Antibody mutations at the interface with HlyU

The target was the transcriptional activator HlyU from Alphaproteobacteria.

Target sequence: MSFWKTLFGGKSAAHSTAAKTSPPEAYNGFTIRAAPFKADAQYQAAGFIEKEIAGVRKEHHFIRADFFASYDDAVTFSLTKARQIIDLQGDRVFD

Starting antibody Fv, numbered sequentially along each chain: VH: QVQLVQSGAEVKKPGASVKVSCKAFGYTFIDYNIHWVRQAPGQGLEWVGWIFPLIGATNYAQKFQGRVTMTRDTSISTAYMELSRLRSDDTAVYYCAREDVGSIPSSIWGQGTMVTVSS VL: DIQMTQSPSSVSASVGDRVTIACRASESISNSLNWYQQRPGKAPQLLIYAASRLQSGVPSRFSGSGSGTDFTLTINSLQPEDFATYYCQQVGLYPLTFGGGTKLEIK

Every structure and binding outcome here came from a computed prediction of the interface, not from a measurement.

Mutant 1. Heavy-chain L54→M, in CDR-H2, left predicted affinity about the same. Leucine had rested against T76 in a target helix, and methionine did likewise. The two side chains are hydrophobic and similar in size, so this contact apparently had little reason to favor either. The starting design remained the best so far.

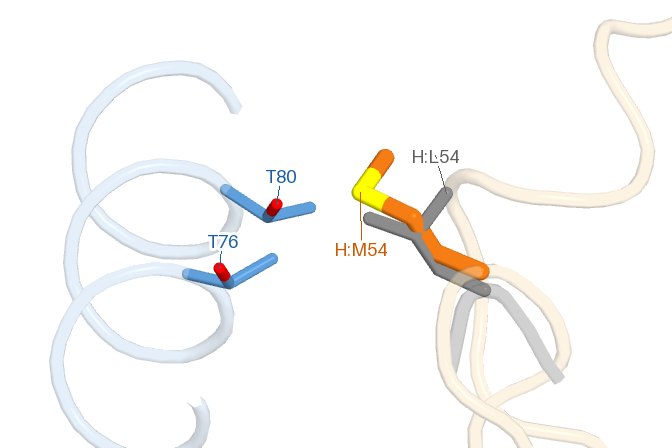
Heavy-chain L54→M, with the old side chain in gray, the new one in orange and target T76 and T80 in blue. Each close-up shows one of several predicted models, with close polar atoms joined by dashes; a bond that most other predictions lack is treated as absent in the text.

Mutant 2. With light-chain Y94→D, in CDR-L3, predicted binding was far stronger. Tyrosine had lain against target loop residues A65 and D66 and hydrogen-bonded to D66. Aspartate instead made a backbone-to-backbone hydrogen bond with target A65 and a hydrogen bond to the backbone of target F67. The pose shifted, and the effects reached the other antibody chain. Heavy-chain N33 switched its hydrogen bond from target K81 to D66, heavy-chain D31 gained contact with target T80 and a backbone hydrogen bond to K81, and heavy-chain L54 left target T76. A short polar residue probably let CDR-L3 engage the target loop's backbone and reseat the whole Fv. This mutant became the best design so far.

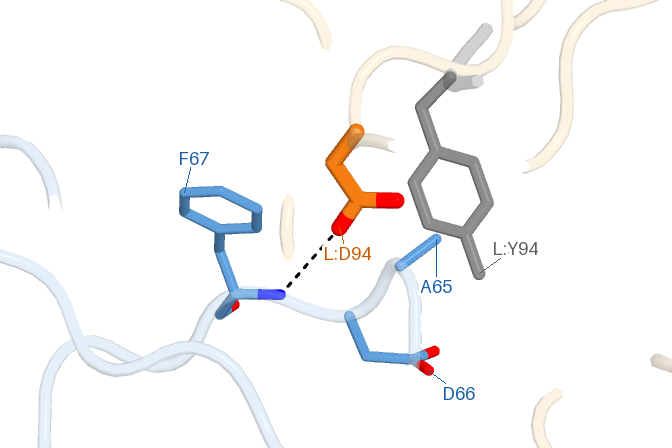
Light-chain Y94→D beside target A65, D66 and F67.

Mutant 3. Light-chain V91→S, also in CDR-L3, made the antibody much less likely to bind, by the model. Valine had only grazed target A65, and serine did the same, so the contacts did not explain the result. Valine may have supported the shape of its own loop, a role that contacts with the target would not reveal. The mutation was dropped.

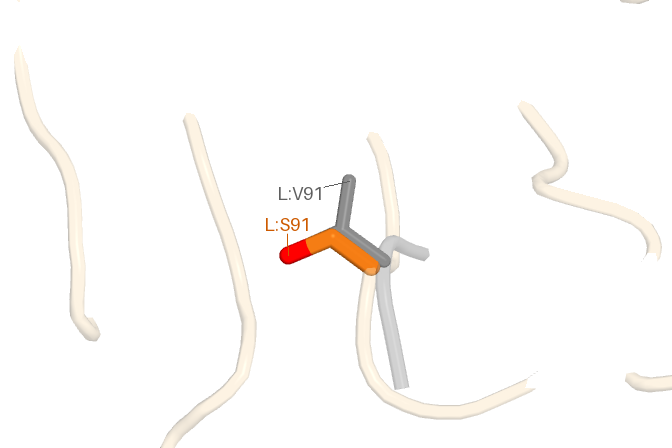
Light-chain V91→S, with no target residue near enough to be drawn.

Mutant 4. Heavy-chain F52→Y/G102→D, which altered CDR-H2 and CDR-H3 together, was far inferior by the score. Phenylalanine had sat against target F77 and T80, whereas tyrosine touched target F68 and F77 and hydrogen-bonded to T80. Glycine had only brushed target R64, and aspartate added merely glancing contacts with target L88 and Q89. As the pose shifted, light-chain D94 came to lie against target F67 but lost its hydrogen bonds to the backbone of A65 and F67. That loss may have outweighed the tyrosine's new hydrogen bond, although neither mutation could be blamed separately. Neither was kept.

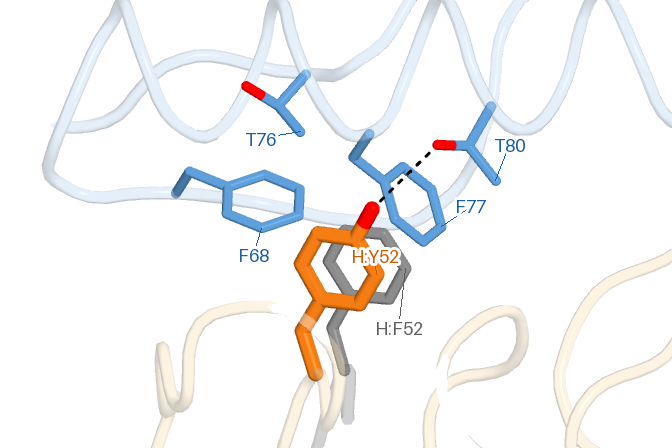
Heavy-chain F52→Y among target F68, T76, F77 and T80.

Mutant 5. Predicted affinity fell sharply with heavy-chain F52→L. The phenylalanine ring had covered F77 and T80 on the target helix, but the leucine mutant could not be placed on the target reliably, so there were no new contacts to interpret. Leucine is hydrophobic too, yet it lacks the broad, flat face that probably suited this aromatic patch. Phenylalanine stayed.

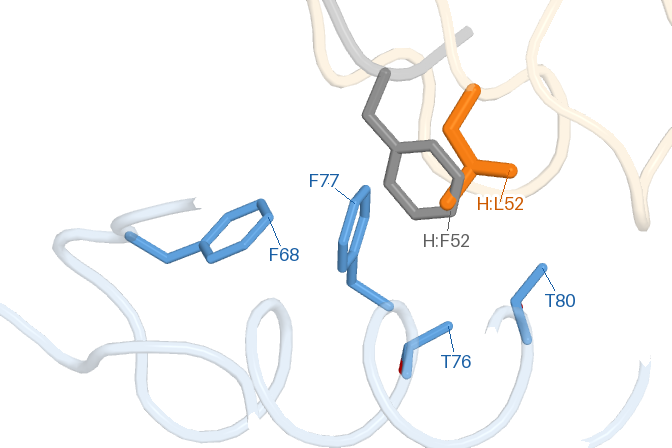
Heavy-chain F52→L, shown with target F68, T76, F77 and T80.

Mutant 6. Heavy-chain N33→V, in CDR-H1, was expected to reduce affinity. Asparagine had hydrogen-bonded to target D66 while touching F77, and valine preserved only the F77 contact. In the shifted pose, heavy-chain W50 and N59 gained contacts with target F67, and heavy-chain V101 gained a backbone hydrogen bond to target R64. However, the backbone hydrogen bonds from heavy-chain D31 to target K81 and from light-chain D94 to target A65 disappeared, as did the contact of light-chain L93 with target F67. Valine is close to asparagine in size, which suggested that the polar amide mattered. Asparagine was retained.

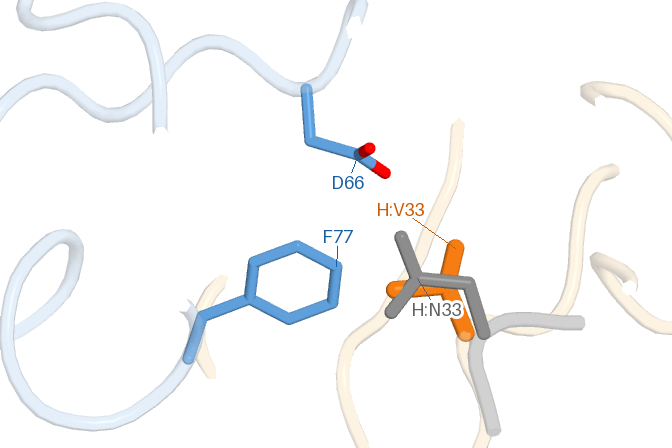
Heavy-chain N33→V next to target D66 and F77.

Mutant 7. For heavy-chain V101→Q/light-chain D94→Y, predicted binding was much weaker. In CDR-H3, valine had nestled against Q84, I85 and L88 of the target helix, while the longer, polar glutamine reached only L88. The returning tyrosine exchanged aspartate's bonds to the target backbone for its former contacts with target A65 and D66. The pose shifted, with heavy-chain N33 turning back from target D66 to K81 and heavy-chain L54 returning to target T76. Undoing the earlier light-chain gain could have accounted for much of the fall, so the glutamine's own effect was uncertain. The best design so far was unchanged.

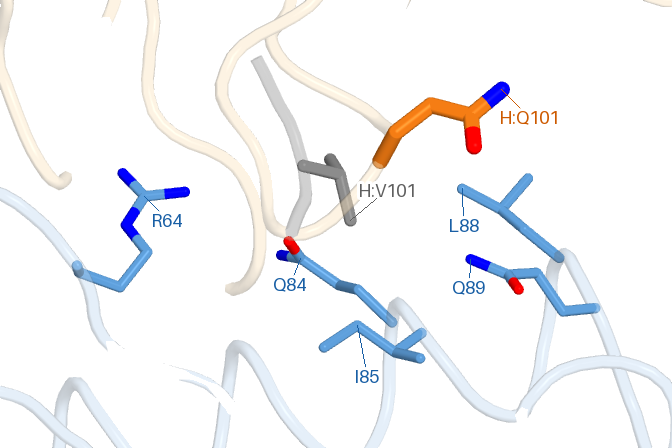
Heavy-chain V101→Q with target R64, Q84, I85, L88 and Q89.

Mutant 8. Heavy-chain D100→S, in CDR-H3, caused a large fall in predicted affinity. Aspartate had made only marginal contact with target R64, and serine formed a backbone hydrogen bond to it. Viewed locally, that looked like a gain, but the pose moved and light-chain D94 lost its hydrogen bonds to the backbone of target A65 and F67. The heavy-chain aspartate may have held CDR-H3 in a shape compatible with those bonds. It was left in place.

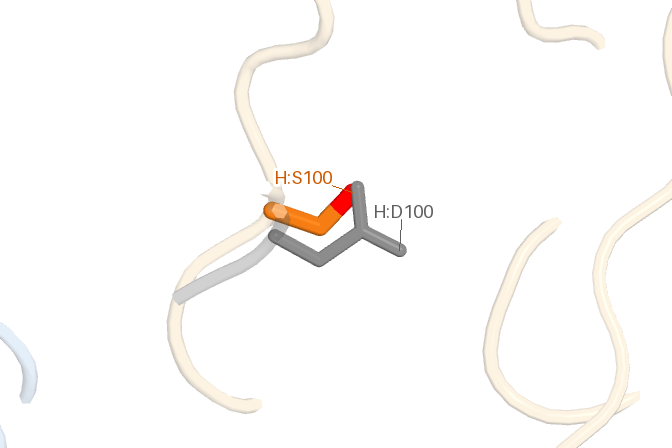
Heavy-chain D100→S, with no target residue within drawing range.

Mutant 9. Predicted affinity rose with heavy-chain G102→I. Glycine, which has no side chain, had scarcely reached target R64, whereas isoleucine settled against target L88. Heavy-chain V101 also gained a backbone hydrogen bond to target R64, and light-chain D94 added packing against target F67 while keeping its hydrogen bonds. The branched hydrocarbon probably covered hydrophobic helix surface that glycine had left open. The charged aspartate tried here in mutant 4 had only skimmed that surface. This mutant became the best design so far, carrying light-chain Y94→D with it.

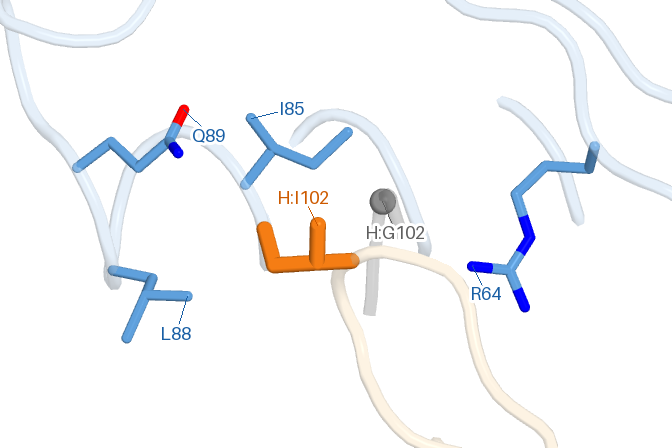
Heavy-chain G102→I alongside target R64, I85, L88 and Q89.

Mutant 10. By the model, light-chain D94→L was far less likely to bind. Leucine still lay against target F67, but aspartate's hydrogen bonds to the backbone of A65 and F67 were gone. Heavy-chain N59 picked up a bond to the target F67 backbone, while heavy-chain D31 lost its bond to target K81 and heavy-chain W50 left target D66. Leucine branches much as aspartate does but has no polar side-chain atoms, so shape alone seemed insufficient here. Aspartate was kept.

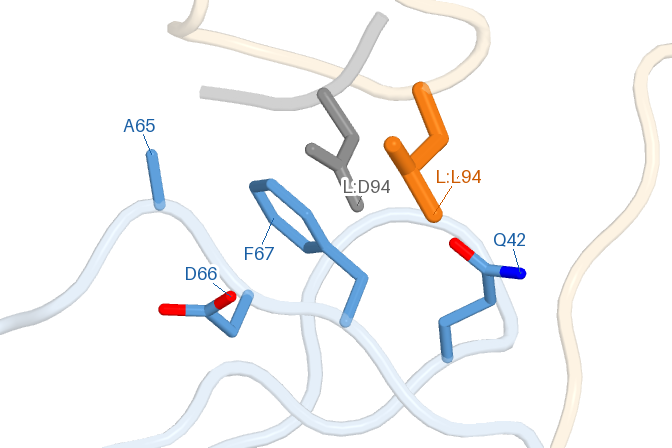
Light-chain D94→L near target Q42, A65, D66 and F67.

Mutant 11. Heavy-chain V101→Y/light-chain D94→Y was expected to reduce affinity greatly. The heavy-chain tyrosine touched only target L88, giving up valine's contacts with target Q84 and I85 and its backbone hydrogen bond to R64. The light-chain tyrosine again bonded to target D66 instead of the loop backbone. Heavy-chain N33 reverted to target K81, and heavy-chain D31 lost target T80 and K81, although heavy-chain L54 and I102 gained helix contacts. A large ring may have fitted the helix less snugly than valine, but, as in mutant 7, the accompanying reversion obscured the effect of heavy-chain position 101. Both mutations were discarded.

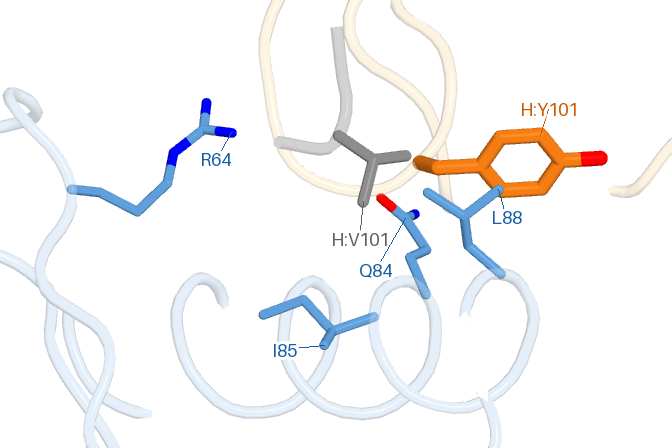
Heavy-chain V101→Y with target R64, Q84, I85 and L88.

Mutant 12. Heavy-chain N33→Y was far inferior by the score. Asparagine had linked target D66 and F77 through a hydrogen bond and packing, and with tyrosine no dependable arrangement of the complex emerged. Tyrosine can form hydrogen bonds too, but its hydroxyl sits at the end of a bulky ring. Together with the valine result, this suggested a site suited to a residue both small and polar. The mutation was not carried forward.

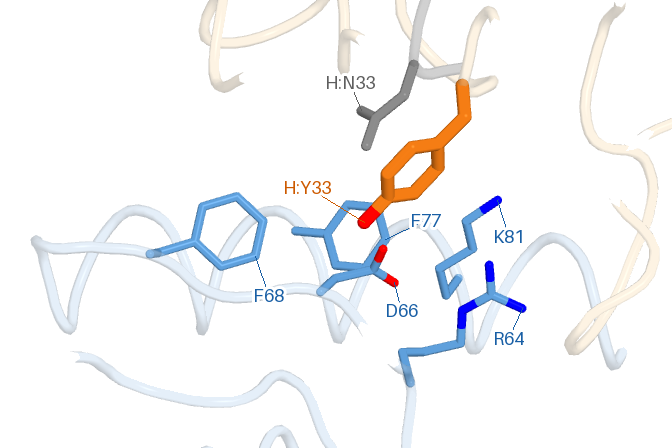
Heavy-chain N33→Y, shown with target R64, D66, F68, F77 and K81.

Mutant 13. Heavy-chain D31→H/light-chain L93→R was expected to enhance affinity. In CDR-H1, histidine preserved aspartate's contact with target T80 and its backbone hydrogen bonds to K81 and Q84. In CDR-L3, arginine lay against target F67 as leucine had, and neighboring light-chain D94 gained contact with target D66. These nearly unchanged contacts explained little. Removing an acid and adding a base may have suited a surface bearing target D66 and D73, and arginine can interact well with an aromatic ring, but neither mutation was tested alone. Both were carried into the new best design so far.

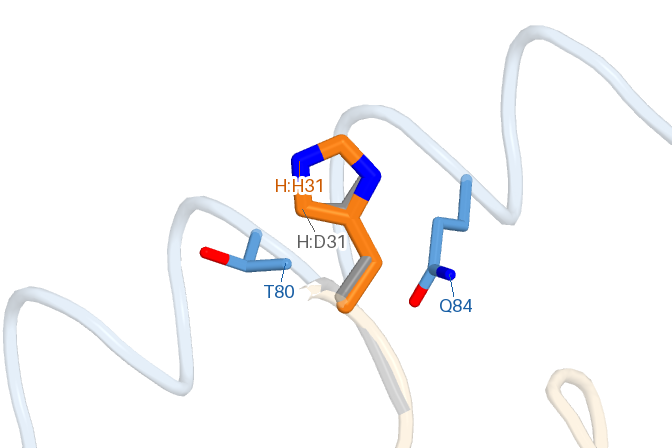
Heavy-chain D31→H beside target T80 and Q84.

Mutant 14. When heavy-chain N33→Y was made in this updated design, predicted binding was again much weaker. Asparagine had still been bonded to target D66 and in contact with F77, and the tyrosine mutant once more had no trustworthy placement. The new residues at heavy-chain position 31 and light-chain position 93 evidently did not make the ring acceptable. Asparagine remained.

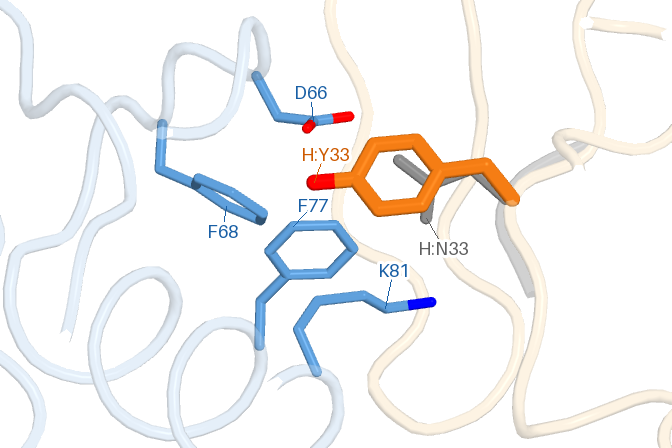
Heavy-chain N33→Y laid onto the earlier design's pose, with target D66, F68, F77 and K81.

Mutant 15. Predicted affinity dropped steeply with light-chain D94→M. Methionine kept the packing against target F67 but lost the D66 contact and the hydrogen bonds to the target loop's backbone. Light-chain R93 also left target F67, heavy-chain F52 traded target T80 for F68, and heavy-chain N59 gained a hydrogen bond to target Q42. Aromatic, branched and flexible hydrophobic residues had now all trailed aspartate here, most plausibly because none reproduced its bonds to the target backbone. The mutation was set aside.

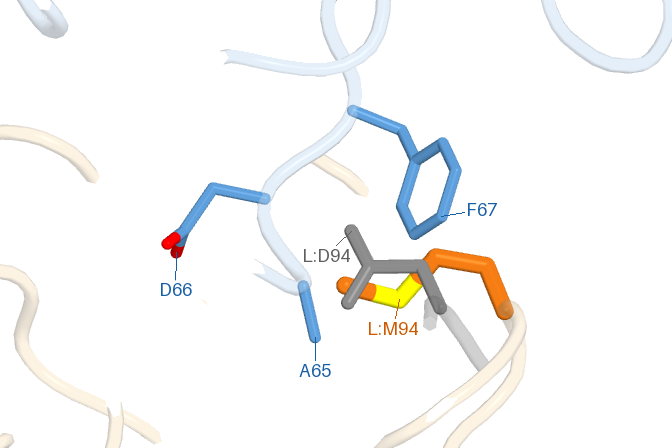
Light-chain D94→M next to target A65, D66 and F67.

Mutant 16. Heavy-chain E99→R, in CDR-H3, left the antibody far less likely to bind, by the model. Glutamate had formed salt bridges with target R64 and K81 and touched F77, despite lying near the similarly charged target D66. Arginine lost the bridges and the packing and put a positive charge near target R64. The basic residues apparently mattered more at this site than the nearby acid. Glutamate was retained.

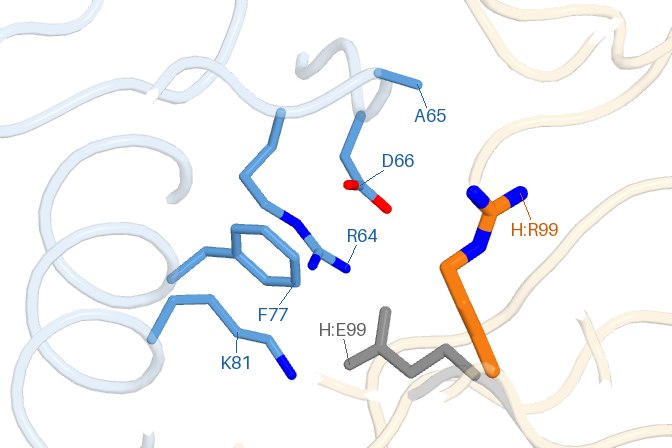
Heavy-chain E99→R among target R64, A65, D66, F77 and K81.

The best design overall was mutant 13, which combined heavy-chain D31→H/G102→I with light-chain L93→R/Y94→D. Its predicted binding was far stronger than that of the starting design, and its interface was modelled with confidence.

Final sequence: VH: QVQLVQSGAEVKKPGASVKVSCKAFGYTFIHYNIHWVRQAPGQGLEWVGWIFPLIGATNYAQKFQGRVTMTRDTSISTAYMELSRLRSDDTAVYYCAREDVISIPSSIWGQGTMVTVSS VL: DIQMTQSPSSVSASVGDRVTIACRASESISNSLNWYQQRPGKAPQLLIYAASRLQSGVPSRFSGSGSGTDFTLTINSLQPEDFATYYCQQVGRDPLTFGGGTKLEIK

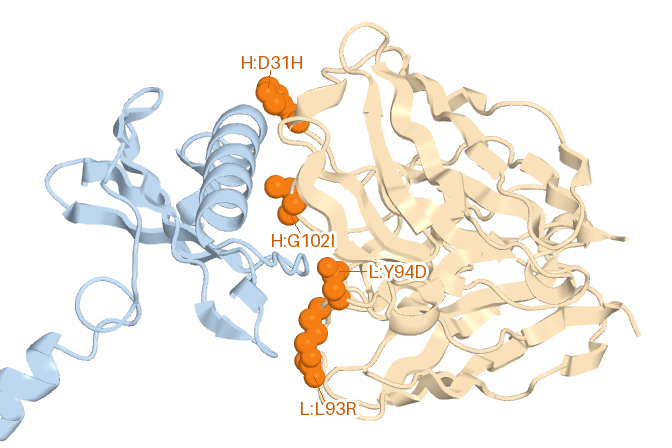
The whole final complex, with the target in pale blue, the antibody in pale orange and the side chains that differ from the start as orange spheres.

The predictions favored a binder that held the target loop from R64 to F68 through well-placed polar groups. That meant aspartate at light-chain position 94 for the loop backbone, a compact asparagine at heavy-chain position 33 for target D66, and glutamate at heavy-chain position 99 for target R64 and K81. Along the target helix they favored hydrophobic cover, with aromatic heavy-chain F52 against target F77 and T80, and branched heavy-chain V101 and I102 around target I85 and L88, although V101 was never changed alone. Heavy-chain H31 and light-chain R93 were supported only as a pair.

The predictions argued against tyrosine, leucine or methionine at light-chain position 94. In the heavy chain, they disfavored a nonpolar or bulky residue at 33, loss of the ring at 52 and a positive charge at 99. They also favored keeping heavy-chain D100 and light-chain V91, where serine was very costly even though the original residues had hardly touched the target.